Mutations at the interface of a minibinder designed against a HEPN domain-containing protein

The starting design was a 94-residue minibinder that laid its third and fourth helices against a mostly helical surface of its target, a HEPN domain-containing protein from unclassified Candidatus Micrarchaeota. Nothing was measured: all structures and outcomes described here are computed predictions.

Target sequence: MTFEDCESKGLIRKSENAKDRVKQSLALGSKFLKSAQKNFQMDENEICEIIAYNALFHYARALLFNKGYIERSHSCLFIALKRLYPQLGEAINEADRIRVERHNLQYDGFASDAKSALYVLEFVRKFGKTSEELLGRQK

Starting design: MKSLRERLIEQALEELREVLEEAGVSPADQEEVVEEFREAAERGDFDRALVVVYYAYRRFRMQNFDALLQVFNSFMEKMLFDLDDEEFRRRRRR

Co-folded model of the target and the binder:
Amino acid sequence: MTFEDCESKGLIRKSENAKDRVKQSLALGSKFLKSAQKNFQMDENEICEIIAYNALFHYARALLFNKGYIERSHSCLFIALKRLYPQLGEAINEADRIRVERHNLQYDGFASDAKSALYVLEFVRKFGKTSEELLGRQK
Amino acid sequence: MKSLRERLIEQALEELREVLEEAGVSPADQEEVVEEFREAAERGDFDRALVVVYYAYRRFRMQNFDALLQVFNSFMEKMLFDLDDEEFRRRRRR
Repeated sequence: MTFEDCESKGLIRKSENAKDRVKQSLALGSKFLKSAQKNFQMDENEICEIIAYNALFHYARALLFNKGYIERSHSCLFIALKRLYPQLGEAINEADRIRVERHNLQYDGFASDAKSALYVLEFVRKFGKTSEELLGRQK
Repeated sequence: MKSLRERLIEQALEELREVLEEAGVSPADQEEVVEEFREAAERGDFDRALVVVYYAYRRFRMQNFDALLQVFNSFMEKMLFDLDDEEFRRRRRR
């Protein structure tokens, strides 16, 4: 599926008001990232992973909103971001991989879940910092 | 008369019921999930509200977590965005 396919299906569209949503989306990303960290510290690894993943989506949406688009599909969100932010291509590919892998999550044991939770948490922290630097802190 | 906050919660509950119904979840099980979501949302415990939809996804072996997540995130956006809009409009009236 391409960016053009996403647009033709209405799963990505231009919106005059999209840029007004950037700040709120960054705030939601930051809020859920903090919650994920708290859950990791309480050894709630699965919950940490799910909340961190939700933070990731809000940061990703902020990037999309900054370009004047709104998504209606999570897969089309990352397809659009790959086109709109080629300089972030590796991070966006990894974010999309993490999205896909959550459907295939298997509970393998406490230690395995802790490593997975920590990986996702730290990835989202870095992704969020990059998003904030691009979109808000330098203006 | 219901507050804006109460209306947004009720809208989220209806959307949640629709997703669970489409997945074949029994009416009794739907109401159990909906009440857990309502209780968390009413007290502002949005981490717990997210956990409720995730555990429903796992418990009922649902095929589409993105649909449940969309209900939750649509609710969160309206809560944050509508509160900002209401405060902004109050300031403009002054």

On helix 3, binder L50 and V51 covered a hydrophobic patch formed by target I47, I50 and I51. Binder D47 hydrogen-bonded to target S35 at one end, and binder Y54 and R58 engaged target E46 at the other. On helix 4, binder F72 and M76 rested against target F32, binder N73 hydrogen-bonded to target N54 and H58, and binder D66 and E77 paired with target arginines. Each candidate was made from, and compared with, the best design so far, called the working design.

The first candidate was D47M+D66N. D47 had bonded to target S35 and touched I51, while D66 had formed a salt bridge with target R102 and lain against H74 and H103. Predicted affinity was far lower, and the binder could no longer be placed reliably. The loss of either carboxylate may have been responsible, but the two effects could not be separated.

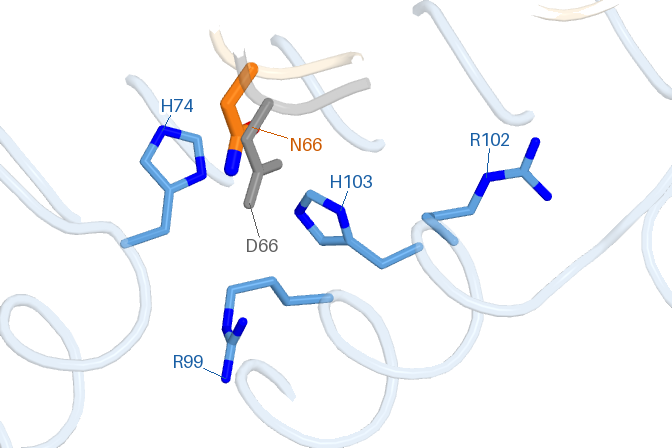
Binder mutation D66N, with the old side chain in gray, the new one in orange, and target H74, R99, R102 and H103 in blue. Dashes in these pictures mark polar contacts in a single prediction; the description keeps to bonds found in a majority of the models.

D47I+N73I put isoleucine in place of both the aspartate bonded to target S35 and the asparagine bonded to target N54 and H58. The candidate scored far below the working design. The binder shifted, with I47 against target K31, F32 and S35, and I73 only grazing target R102. An isoleucine side chain cannot form hydrogen bonds, and the new packing apparently did not make up for those lost.

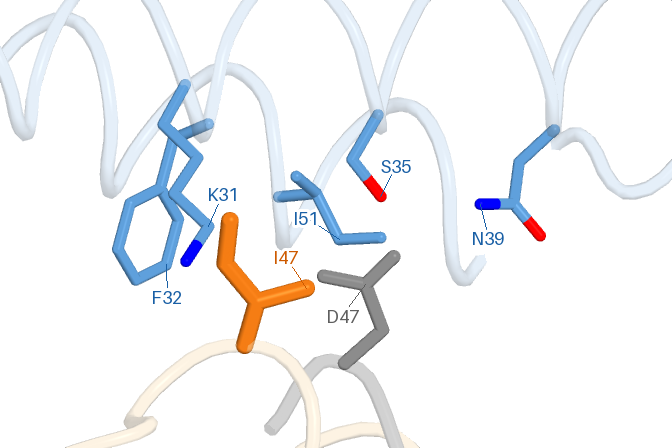
Binder mutation D47I beside target K31, F32, S35, N39 and I51.

L80A+F81A trimmed two large side chains on helix 4, where L80 had touched target L28 and F81 target Q24. The pair was predicted to boost binding and entered the working design. A80 now sat against target Q24, which A81 scarcely reached. Less bulk may have let this end of the helix settle more comfortably, although the contacts gave no clear explanation.

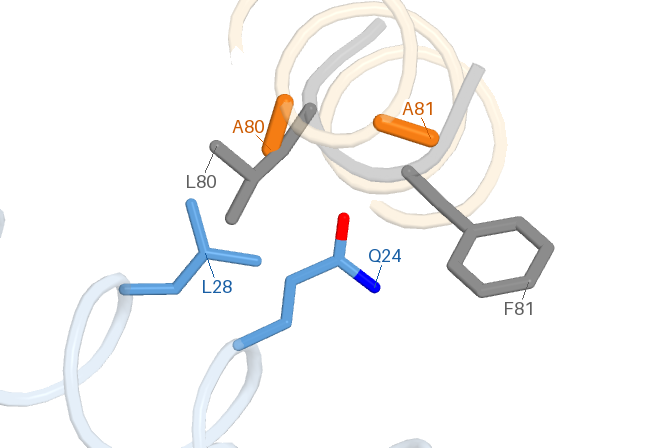
Binder mutations L80A+F81A opposite target Q24 and L28.

R61H+E77L changed a binder loop arginine that had brushed target Q106, along with the helix 4 glutamate that had formed salt bridges with target R21 and R61. The combination was computed to be unfavorable. Binder H61 found no lasting partner, and L77 lay against target R21 and F65. Binder N73 and D84 gained hydrogen bonds, while binder Y57 lost its bond to the backbone of target H103. Depriving the target arginines of their countercharge was a likely cost.

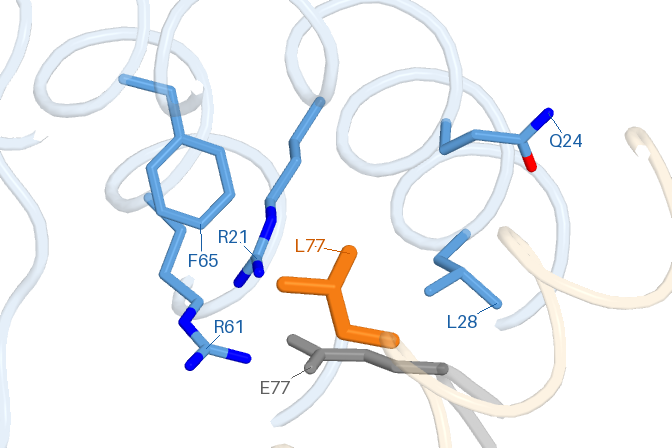
Binder mutation E77L among target R21, Q24, L28, R61 and F65.

In L50I+F65Y, the helix 3 leucine had contacted target I51 and N54, and the helix 4 phenylalanine had contacted target I50. Predicted affinity was essentially unchanged, and the candidate was not adopted. The new isoleucine touched target I50, I51 and N54, and the tyrosine lay against target H103. Both mutations roughly preserved side-chain size and character, which probably explains why they were tolerated.

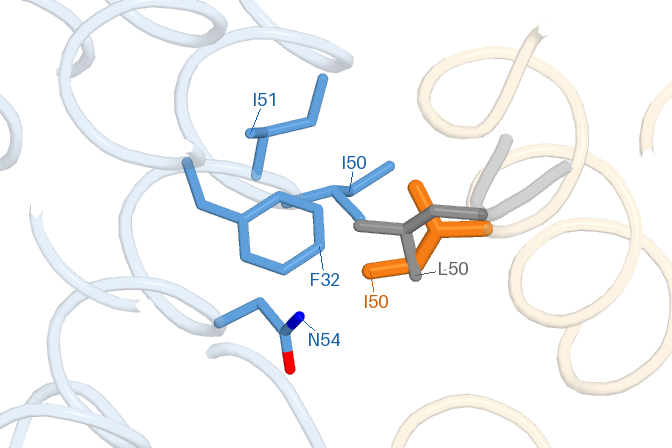
Binder mutation L50I with target F32, I50, I51 and N54.

R58Q+F72A replaced the helix 3 arginine paired with target E46 and the helix 4 ring resting on target F32. The candidate was predicted to diminish binding. Q58 retained a hydrogen bond to target E46, but A72 made no consistent contact. Binder L50 moved from target I51 to F32, and binder M62 lost its backbone bond to target Q106. The missing charge, the missing aromatic packing or both could have accounted for the decline.

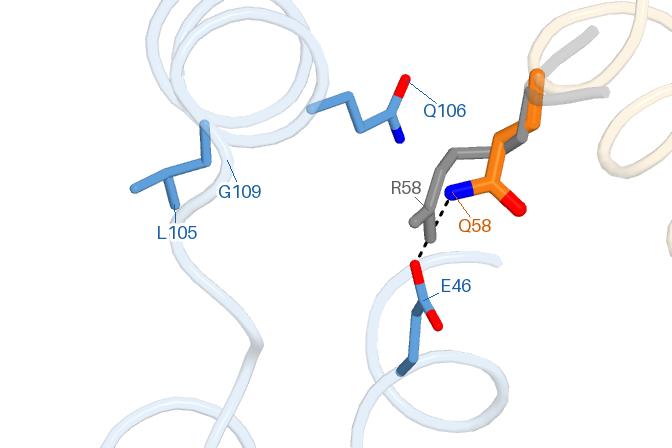
Binder mutation R58Q near target E46, L105, Q106 and G109.

M62S+N73R altered that loop methionine, whose backbone had bonded to target Q106, and the asparagine that had bonded to target N54 and H58 while touching F57. It scored far below the working design, and no dependable arrangement of the complex emerged. Serine can in principle make the same backbone bond, so the likelier cause was a long, charged arginine in a site that had accommodated a short amide.

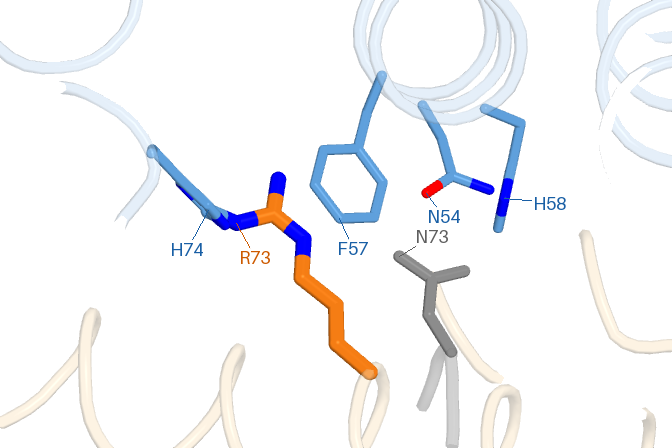
Binder mutation N73R with target N54, F57, H58 and H74.

D66R+N73V reversed the charge of the aspartate then hydrogen-bonded to target H74 and placed valine at the position facing target N54 and H58. It was computed to be strongly unfavorable, and the binder's placement became uncertain. Valine is close to asparagine in size but lacks its hydrogen-bonding groups, and an arginine at binder position 66 may have been repelled by nearby target R99 and R102.

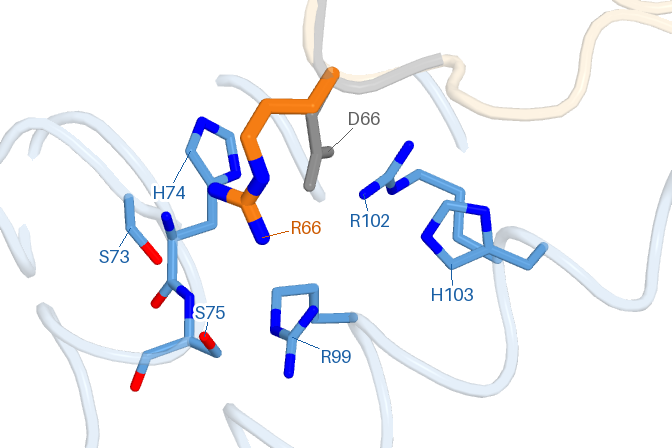
Binder mutation D66R, laid onto the earlier design's pose, with target S73, H74, S75, R99, R102 and H103.

Q70N+E77D shortened two helix 4 side chains by one methylene each. Q70 had lacked a regular partner, whereas E77 had paired with target R21 and R61. Predicted affinity was higher, and this candidate became the working design. N70 hydrogen-bonded to target H74, and D77 kept the salt bridges while adding a backbone hydrogen bond with target Q24. Shorter side chains give up less freedom on binding, which may have helped alongside the new bonds, but neither mutation was tested alone.

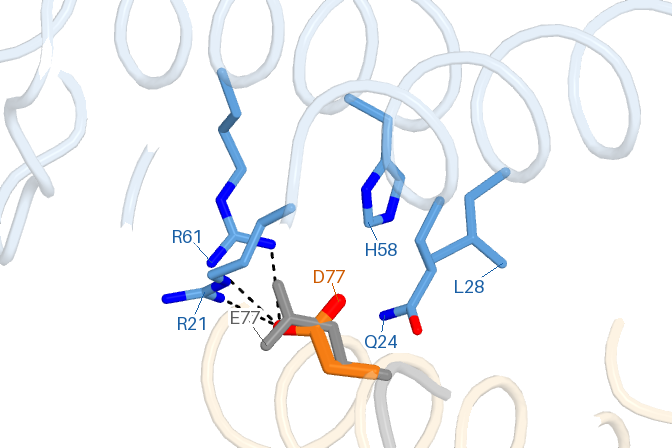
Binder mutation E77D among target R21, Q24, L28, H58 and R61.

Y54K+Y55H replaced adjacent tyrosines on helix 3. Y54 had hydrogen-bonded to target E46 and lain across E46 and I50, while Y55 had only skimmed target I47. The pair was predicted to diminish binding greatly. Neither new residue held a contact, the binder shifted, and binder F65 came away from target I50. Although lysine might have paired with target E46, its flexible chain seemed a poor substitute for a broad ring.

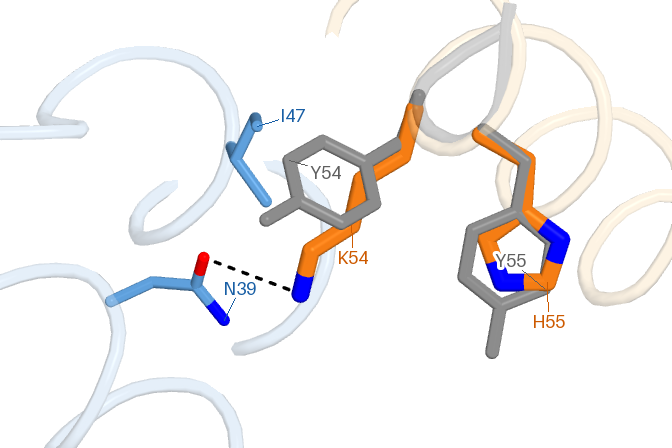
Binder mutations Y54K+Y55H, with the old binder laid onto the new pose, near target N39 and I47.

L50R+Y57M changed the helix 3 leucine seated against target I51 and N54 and a tyrosine that had leaned on target Q106. Predicted affinity was far lower, with no trustworthy binding position from which to read contacts. Burying a charge among the target's isoleucines was a plausible cause, consistent with the earlier tolerance of nonpolar isoleucine here, though loss of the tyrosine may also have mattered.

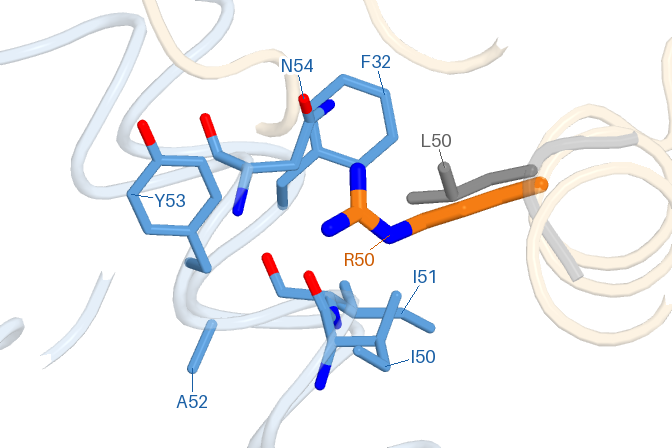
Binder mutation L50R, laid onto the earlier design's pose, with target F32, I50, I51, A52, Y53 and N54.

Y54W+A81Y enlarged both the ring lying on target E46 and I50 and the alanine at the fringe of target Q24. It scored about level with the working design and was not carried forward. W54 preserved the hydrogen bond and packing and also reached target R102 and L105, whereas Y81 had no stable contact. Position 54 thus appeared to accept another large aromatic hydrogen-bond donor, although the wider contact brought no evident gain.

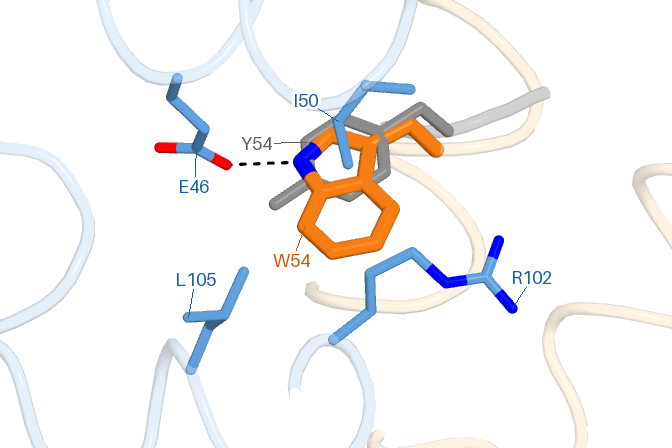
Binder mutation Y54W with target E46, I50, R102 and L105.

R58H+R61I removed two binder arginines, the first paired with target E46 and the second in marginal contact with target Q106. The combination was computed to be highly unfavorable. Binder H58 lay against target Q106, and I61 had no persistent partner. Binder Y54 also lost its hold on target E46, as did binder F65 on target I50. Together with the R58Q candidate, this suggested that position 58 benefits from the reach and charge of arginine.

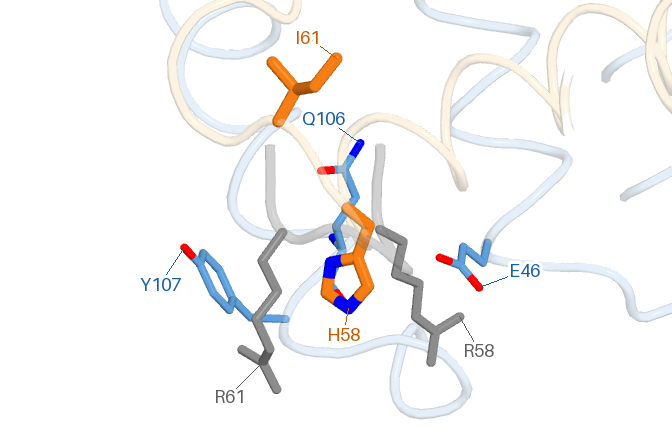
Binder mutations R58H+R61I near target E46, Q106 and Y107.

N73K+A80F substituted lysine for the asparagine bonded to target N54 and H58, and phenylalanine for the alanine against target Q24. The candidate scored far below the working design and could not be positioned with confidence. Bulk at position 80 may have crowded the target. However, isoleucine, arginine, valine and lysine at position 73 had each accompanied a large decline, which pointed to the asparagine's hydrogen bonds even though a second mutation was always present.

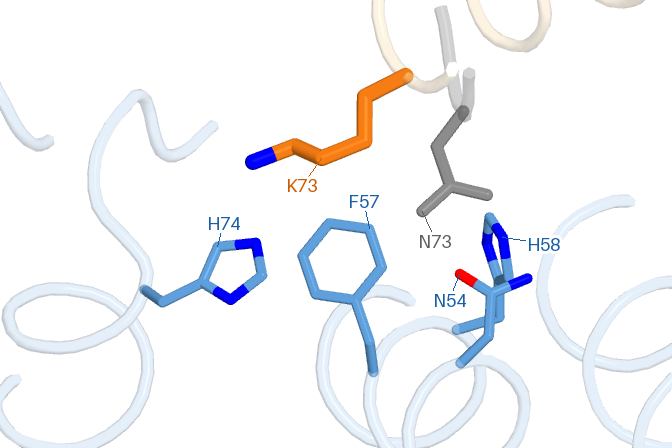
Binder mutation N73K with target N54, F57, H58 and H74.

F65W+L69S enlarged one helix 4 residue and shrank another a turn away. Binder F65 had touched target I50 and R102, and L69 had touched target Y53 and H74. The pair was predicted to boost binding and was taken into the working design. W65 rested on target H103 and hydrogen-bonded to it, and S69 did the same with target H74. The binder shifted, so that its Y54 and R58 left target E46, Y54 engaged target R102, and Y55 met target I50. The indole and hydroxyl groups probably suited the histidines better than purely nonpolar side chains had, and the serine may have made room for the tryptophan.

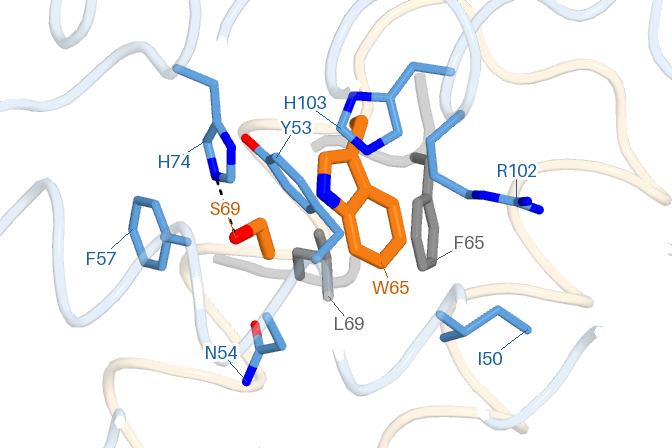
Binder mutations F65W+L69S with target I50, Y53, N54, F57, H74, R102 and H103.

F46L+V71A reduced a helix 3 phenylalanine that had just reached target K31 and a helix 4 valine with no sustained target contact. Predicted affinity was much lower. L46 settled against target K31 and the binder moved: its D47 exchanged target I51 for F32, Y54 returned from the backbone of target R102 to E46, and Y55 left target I50. The mutated residues' own contacts did not explain the decline; altered packing within the binder was one possibility.

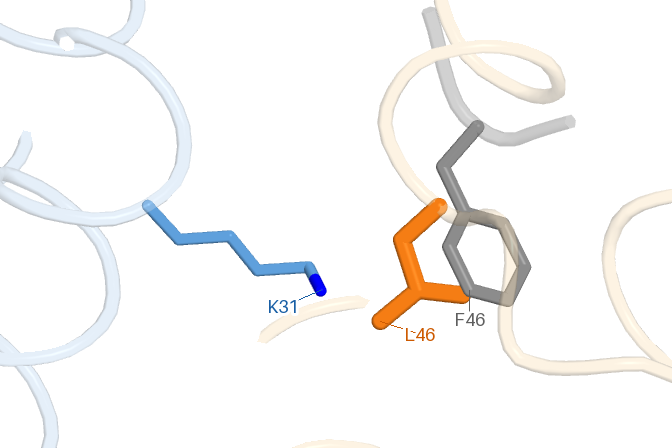
Binder mutation F46L beside target K31.

F46L+Y54V combined the same mutation near target K31 with replacement of the tyrosine that had lain on target I50 and R102 and hydrogen-bonded to the latter. It was predicted to diminish binding sharply. L46 hardly reached target K31, and V54 touched only target I50. Binder Y55 lost target I50, binder Y57 moved from target H103 and L105 to Q106, and binder R58 paired again with target E46. Loss of the ring was a plausible cause, but F46L had now appeared in two strongly unfavorable candidates and could not be excluded.

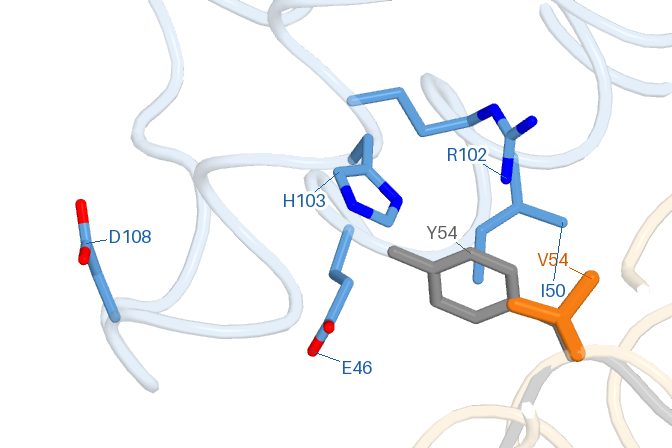
Binder mutation Y54V with target E46, I50, R102, H103 and D108.

The best design overall carried F65W+L69S+Q70N+E77D+L80A+F81A. It scored far above the starting design, and its interface was predicted with confidence.

Final design: MKSLRERLIEQALEELREVLEEAGVSPADQEEVVEEFREAAERGDFDRALVVVYYAYRRFRMQNWDALSNVFNSFMDKMAADLDDEEFRRRRRR

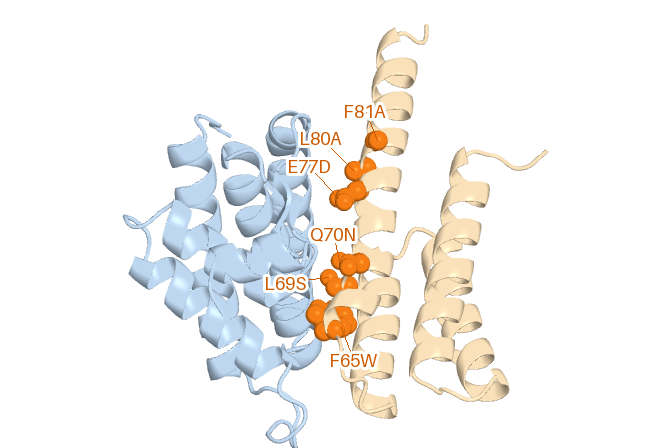
The whole final complex, with the target in pale blue, the binder in pale orange and the side chains that differ from the start as orange spheres.

Because mutations were made in pairs, preferences at single positions remain inferences. On helix 3, the predictions favored keeping the original residues: aspartate at 47 for target S35, aliphatic side chains at 50 and 51 over the target's isoleucine patch, and a large aromatic hydrogen-bond donor at 54 against target I50 and R102. They also favored arginine at 58, which finally paired with target D108. In that arrangement binder Y55 took over target E46, and binder Y57 and R61 held the target stretch from H103 to L105.

On helix 4, the predictions favored tryptophan at 65 for target H103 and short polar residues at 66, 69 and 70 near target H74. They favored retaining F72 and M76 against target F32, asparagine at 73 for target N54 and H58, and a carboxylate at 77 for target R21 and R61. Alanine suited position 80 beside target Q24 and L28, while 81 appeared not to need bulk. The changes they disfavored included any tested replacement of binder N73, removal of the acids at 47, 66 or 77, a charge at 50, loss of the ring at 54 or the arginine at 58, and, less certainly, shrinking binder F46.